# Designing a nanobody against an iron-responsive transcriptional regulator

The target is an iron-responsive transcriptional regulator: MRLTKQTNYAVRMLMYCAANEGKLSRIPEIARAYGVSELFLFKILQPLNKAGLVETVRGRNGGVRLGKPAEKISLFDVVRVTEDSFAMAECFEDGAVECPLVDSCGLNSALRKALNAFFDVLAEYSIDDLVKARPQINFLLGIDTEMPKIAALPAA

The starting binder is a nanobody, numbered sequentially along its chain: EVQLVESGGGVVQPGGSLRLSCAASGFIFSRYAMYWYRQAAGIERELIASIDSDGTTNYVDSVKGRFTISRDNSENTMYLQMNSLRAEDTGLYYCARAELWAVFYGLLDNPDYYYWGQGTLVTVSS

Co-folded model of the target and the binder:
Amino acid sequence: MRLTKQTNYAVRMLMYCAANEGKLSRIPEIARAYGVSELFLFKILQPLNKAGLVETVRGRNGGVRLGKPAEKISLFDVVRVTEDSFAMAECFEDGAVECPLVDSCGLNSALRKALNAFFDVLAEYSIDDLVKARPQINFLLGIDTEMPKIAALPAA
Amino acid sequence: EVQLVESGGGVVQPGGSLRLSCAASGFIFSRYAMYWYRQAAGIERELIASIDSDGTTNYVDSVKGRFTISRDNSENTMYLQMNSLRAEDTGLYYCARAELWAVFYGLLDNPDYYYWGQGTLVTVSS
Repeated sequence: MRLTKQTNYAVRMLMYCAANEGKLSRIPEIARAYGVSELFLFKILQPLNKAGLVETVRGRNGGVRLGKPAEKISLFDVVRVTEDSFAMAECFEDGAVECPLVDSCGLNSALRKALNAFFDVLAEYSIDDLVKARPQINFLLGIDTEMPKIAALPAA
Repeated sequence: EVQLVESGGGVVQPGGSLRLSCAASGFIFSRYAMYWYRQAAGIERELIASIDSDGTTNYVDSVKGRFTISRDNSENTMYLQMNSLRAEDTGLYYCARAELWAVFYGLLDNPDYYYWGQGTLVTVSS
């Protein structure tokens, strides 16, 4: 069981937008920050936009921003949009139930419990939590590279 | 351990009002959609209202305009304001939260995939 590359970069795209709050984030800049192609990011953007997790603005000065506050976007919300299946066993698959124990299968019940626990953990973390857990994220992503102002100087 | 505790049920006359509460614990309340179900005698539980984590509400037609679902995330509490009550609103009212694997697969019509409260009884009689 493995999260896809699409899910990983969907989370990273949302983190970039959260760190760049108040501005539209441009796809070429996000692509540069993470070392991936713009075409790949456009592919990821479509399901995020459809689900309302991002907003896209077309045109010369266009870009992307979060569709709702970062603290209201959980990792479960992202995974739900970007992953098609977590088939831990054949009996989780649509229309593939050939096991004679399907109605009261002990293994299926245990795997449901494990998957439910996995999703509950993902629901505990928001995009805002991930951004706050990474000090100096703007520097690491190349956001706000202007000269520091007095308020931006470290307190000594 | 997920715990849901309903309160506020009672006896009212037709046309009256009640406010139900659901106190939630054992999970981060603000991250989850919450549901009100009701069960009349001899009938399966039926969904009547839902409120998602961003506050978006949905109602079945039979209660729309009369019932209002709301949530207070700071108090980990969901509410159901019931106005213009009718005899057919009599039943046991349940607070519920779905298991997220069932949310993921869209399997929300199976009652085995929810966490349930004990229910609070609403009786509408003259």

Every structure and binding effect described here is computed, not measured.

## Step 1: Y32P

Is Y32P predicted to be harmful or helpful to the complex?

Result: Very harmful. The starting design remains the current lead. In CDR1, binder Y32 hydrogen-bonds to target D120. Proline cannot donate that bond and may distort the loop, but the variant yields no reliable bound structure to confirm this.

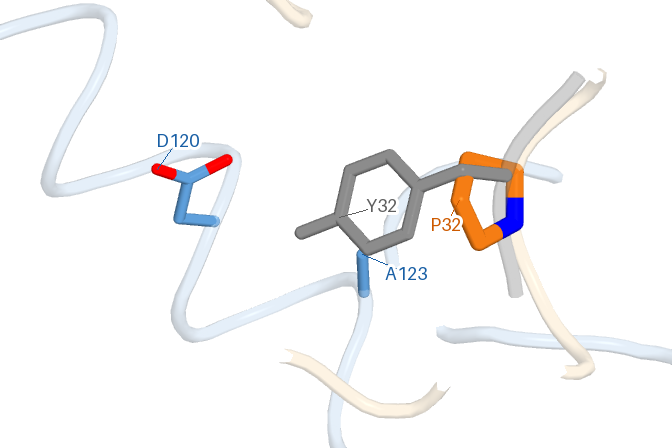
Y32P near target D120 and A123, with the old side chain gray, the new one orange and target residues blue. Dashes in these pictures mark polar contacts in a single prediction; a bond that most other predictions lack is treated as absent in the text.

## Step 2: E99M and L100V

Is the E99M and L100V variant predicted to bind better than, worse than or the same as the current lead?

Result: Far worse. In CDR3, binder E99 rests against target N116, while L100 lies against target F76 and F119. Shorter valine may fit those rings poorly, but the variant cannot be placed with confidence, and either edit could be responsible.

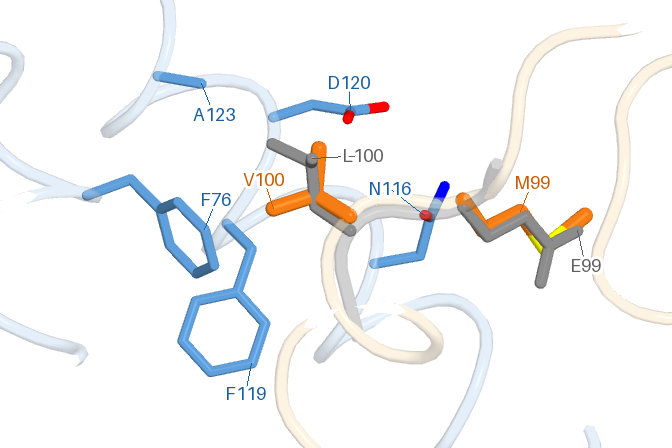
E99M and L100V near target F76, N116 and F119.

## Step 3: I28T and Y32F

With I28T and Y32F, does the modelled binder become less sticky toward the target?

Result: Yes, less sticky. In CDR1, threonine replaces I28's packing against target E124 with hydrogen bonds. Phenylalanine, lacking tyrosine's hydroxyl, loses the bond to target D120 and leans on A123 instead. The new contacts apparently do not cover the losses.

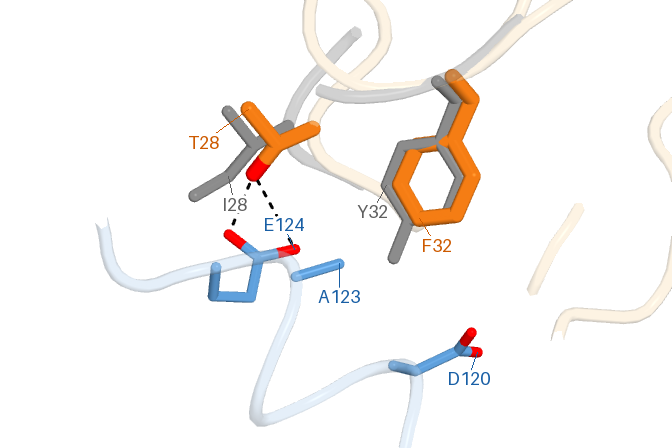
I28T and Y32F near target D120, A123 and E124.

## Step 4: R31N and N110S

Are R31N and N110S expected to increase affinity?

Result: No; a large decrease is expected. In CDR1, binder R31 forms a salt bridge with target D129 and hydrogen-bonds to the target backbone at E71 and A123. Short, neutral asparagine keeps only the A123 bond. CDR3 position 110 makes no lasting contact either way, so R31N is the likelier cause, though it is not tested alone.

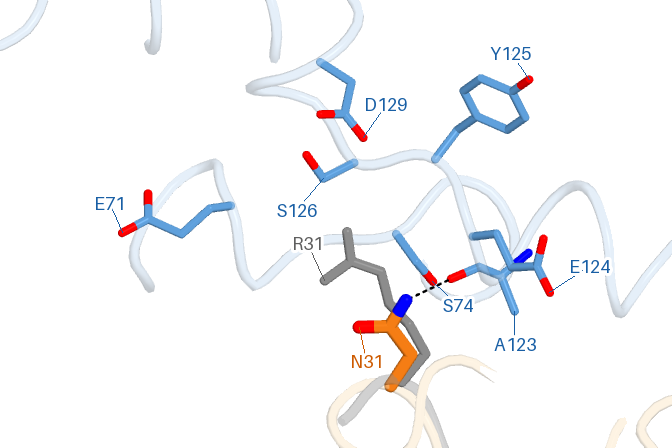
R31N near target E71, A123 and D129.

## Step 5: F104H

Compared with the current lead, does the F104H version have improved predicted binding?

Result: No, it declines sharply. In CDR3, binder F104 nestles among target F76, V79, R80, F119 and the loop from E83 to F86. Smaller, more polar histidine probably suits this aromatic-rich pocket poorly, although no dependable complex emerges to inspect.

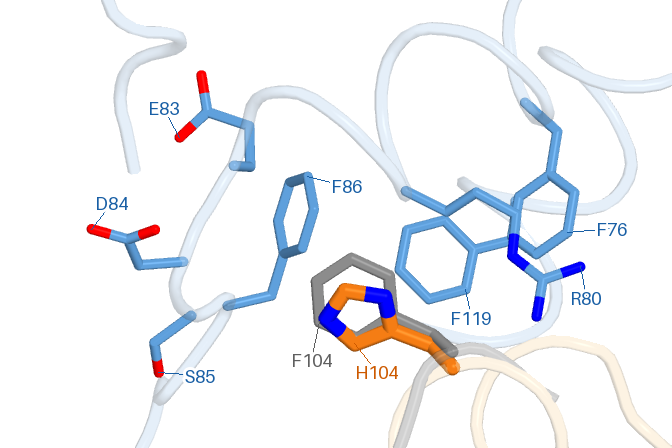
F104H near target F76, R80, F86 and F119.

## Step 6: Y32F

What happens to computed affinity when Y32F is introduced alone?

Result: Affinity falls. Binder position 32 again trades its bond to target D120 for contact with A123, and binder R31 stops packing against that alanine. Because only a hydroxyl is removed, this step points to the value of its hydrogen bond.

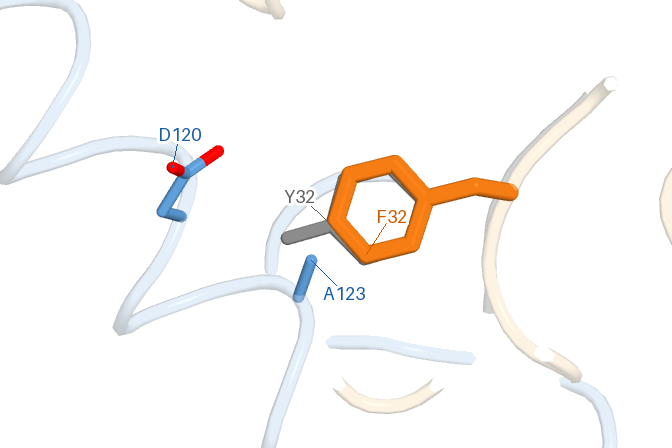
Y32F near target D120 and A123.

## Step 7: Y32F and E99L

Are Y32F and E99L together predicted to harm or help the complex?

Result: They harm it. Binder L99 preserves the packing against target N116, but the bond to target D120 is again missing. Binder R31 also shifts a hydrogen bond from the backbone of target E71 to that of E124. Given step 6, Y32F could be enough to explain the decline.

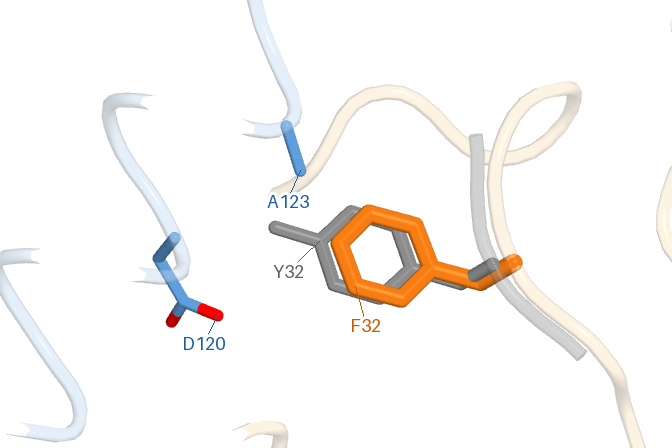
Y32F beside target D120 and A123.

## Step 8: L100G

Is the L100G variant better, worse or the same as the current lead in predicted binding?

Result: Worse. Glycine keeps the backbone bond to target N116 but has no side chain to cover target F76 and F119. Binder R31 also loses its salt bridge, and binder F104 its contact with target F76. New polar contacts from binder E99 and W101 do not appear to compensate.

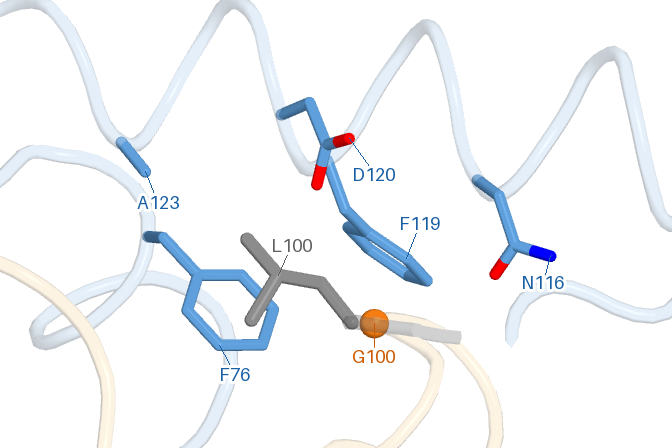
L100G near target F76, N116 and F119.

## Step 9: R31K and Y115K

With R31K and Y115K, is the binder predicted to become less sticky?

Result: Yes, much less sticky. Lysine keeps binder R31's charge but lacks the branched tip that offers hydrogen bonds in several directions. In CDR3, Y115K removes the hydroxyl that bonds to target N116. With no trustworthy bound structure, neither edit can be singled out.

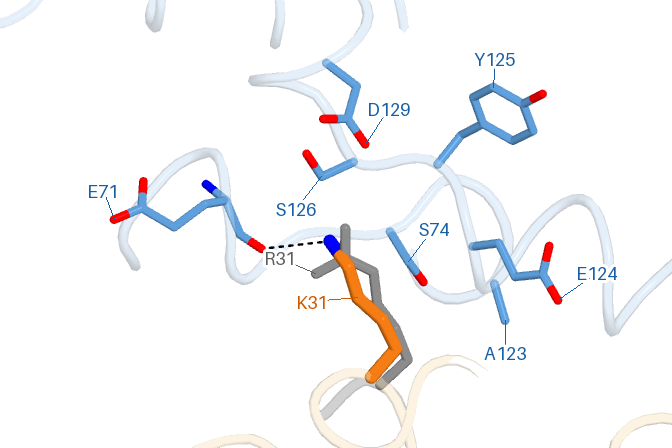
R31K near target E71, A123 and D129.

## Step 10: W101S

Is W101S expected to increase affinity for the target?

Result: Yes, an increase is expected, and this variant becomes the current lead. In CDR3, bulky W101 lies against target R112, L115, N116 and F119. Serine still touches L115 and F119, and hydrogen-bonds to N116 through both backbone and side chain.

Binder E99 gains a salt bridge with target R112 and a bond to N116, while binder Y115 loses its own bond there. The smaller residue plausibly lets the loop engage this helix's polar groups.

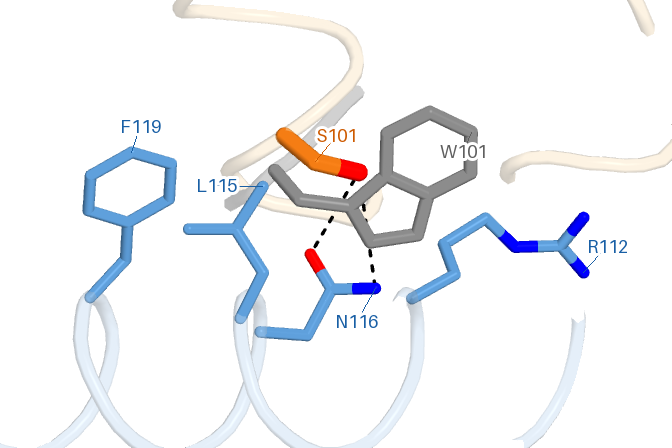
W101S near target R112, L115, N116 and F119.

## Step 11: R97A and Y115F

Against the current lead, now carrying S101, do R97A and Y115F improve modelled binding?

Result: No, it declines. Alanine removes the salt bridge from CDR3 to target D120, and binder L100 loses its backbone bond to target N116. Binder Y115 already lacks a stable contact, so the lost charge pair is the more plausible cause, though the edits are not separated.

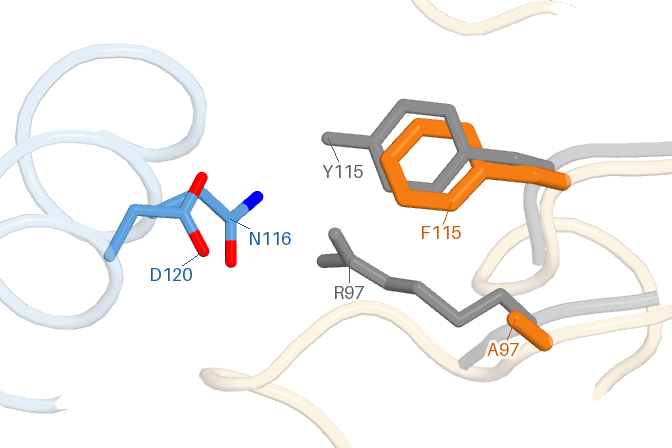
R97A and Y115F near target N116 and D120.

## Step 12: E99G and S101W

What happens to predicted affinity when E99G and S101W are introduced?

Result: Affinity falls. Glycine gives up binder E99's salt bridge to target R112 and hydrogen bond to N116. The restored tryptophan reaches target F92, R112 and L115 but lacks serine's side-chain bond to N116. As in step 10, polar contacts seem worth more here than bulk.

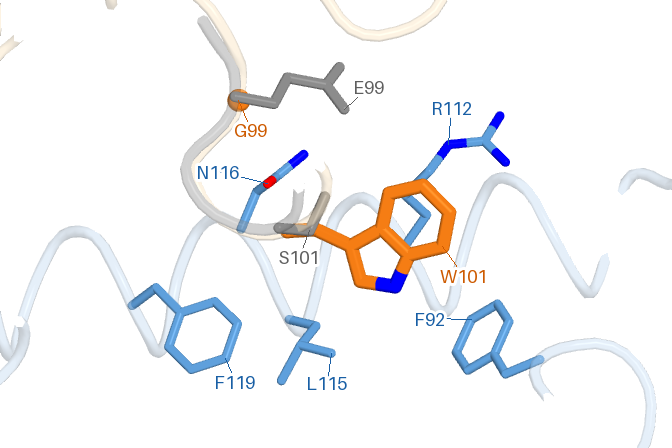
E99G and S101W near target F92, R112, L115 and N116.

## Step 13: E99Y and F104T

Are E99Y and F104T harmful or helpful to the modelled complex?

Result: Very harmful. Tyrosine removes the binder charge that pairs with target R112, and threonine is probably too small for the pocket around target F76, F86 and F119. Both explanations are inferences, since the variant finds no convincing placement.

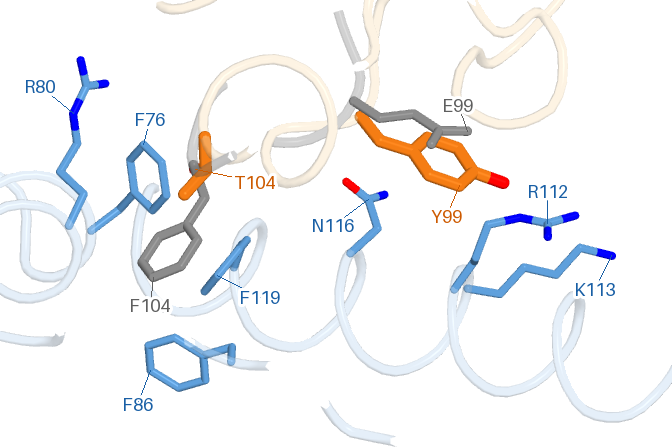
E99Y and F104T near target F76, F86, R112 and F119.

## Step 14: Y32I

Is the Y32I variant expected to bind better than, worse than or the same as the current lead?

Result: Worse. Isoleucine offers no hydrogen bond to target D120 and only grazes A123. Like phenylalanine, it leaves an acidic target residue without one of its polar partners.

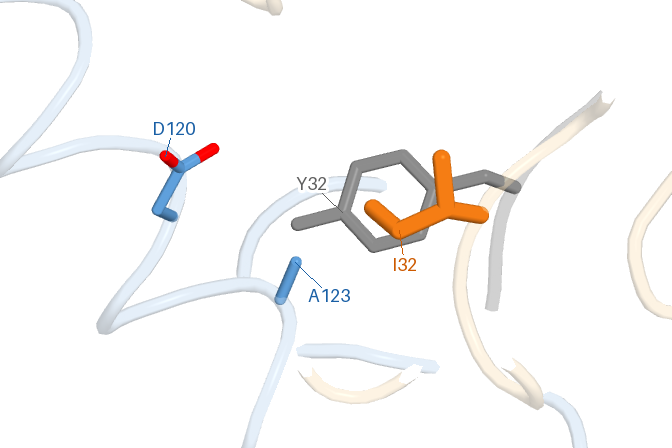
Y32I near target D120 and A123.

## Step 15: D54Y and Y113D

With D54Y and Y113D, does the modelled binder become less sticky?

Result: No, it becomes stickier, and both edits join the current lead. In CDR2, D54's salt bridge to target K68 gives way to a tyrosine that lies against target K68, K72 and D77, hydrogen-bonding to D77 and the K72 backbone.

In CDR3, Y113 rests against target R112, whereas aspartate only brushes it. The broader contact at binder position 54 is a likely source of the gain, but neither edit is tested alone.

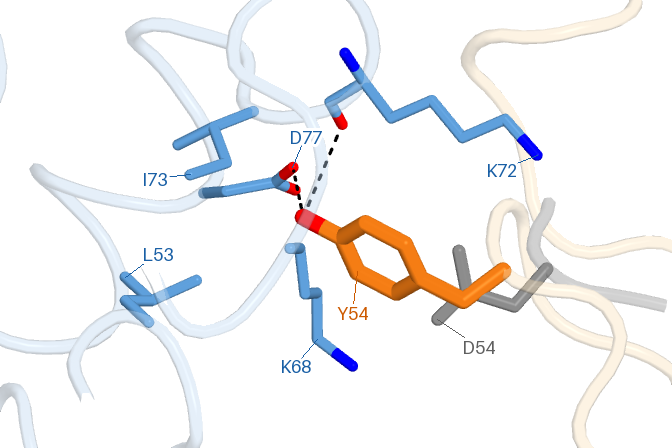
D54Y near target K68, K72 and D77.

## Step 16: Y32K and D113E

Are Y32K and D113E expected to increase affinity?

Result: No; a large decrease is expected. Despite its positive charge, binder K32 hardly reaches target D120, and binder E113 holds no persistent contact. Binder E99 and L100 also lose bonds to target N116, and binder S101 loses its packing against target L115. An opposite charge nearby does not guarantee a salt bridge.

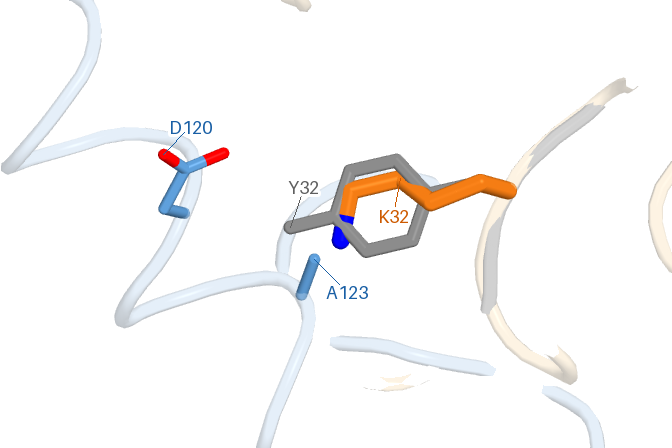
Y32K near target D120 and A123.

## What this target wants from a binder

The best design overall comes from step 15 and carries D54Y, W101S and Y113D: EVQLVESGGGVVQPGGSLRLSCAASGFIFSRYAMYWYRQAAGIERELIASIDSYGTTNYVDSVKGRFTISRDNSENTMYLQMNSLRAEDTGLYYCARAELSAVFYGLLDNPDDYYWGQGTLVTVSS

It is predicted to bind better than the starting design, with moderate confidence in its interface.

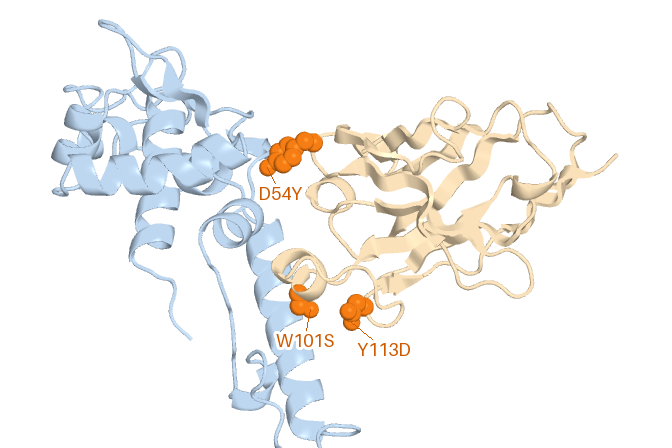
The final complex, with the target pale blue, the binder pale orange and the side chains changed by D54Y, W101S and Y113D as orange spheres.

The predictions favor a hydrophobic core in CDR3, with phenylalanine at binder position 104 filling the pocket around target F76, F86 and F119, and leucine at 100 alongside it.

Around that core, they favor well-placed polar groups. Binder R31 engages target D129 and nearby backbone, while binder Y32 and R97 offer a hydroxyl and a positive charge to target D120. Small, polar S101 and acidic E99 on the binder both bond to target N116. Tyrosine at binder position 54, favored together with Y113D, adds contact with target K72 and D77.

The predictions argue against shrinking the binder's hydrophobic anchors or making them polar, replacing Y32, or returning to tryptophan at 101. Replacing binder R31, R97 or E99 also looks unfavorable, although that evidence comes only from paired edits.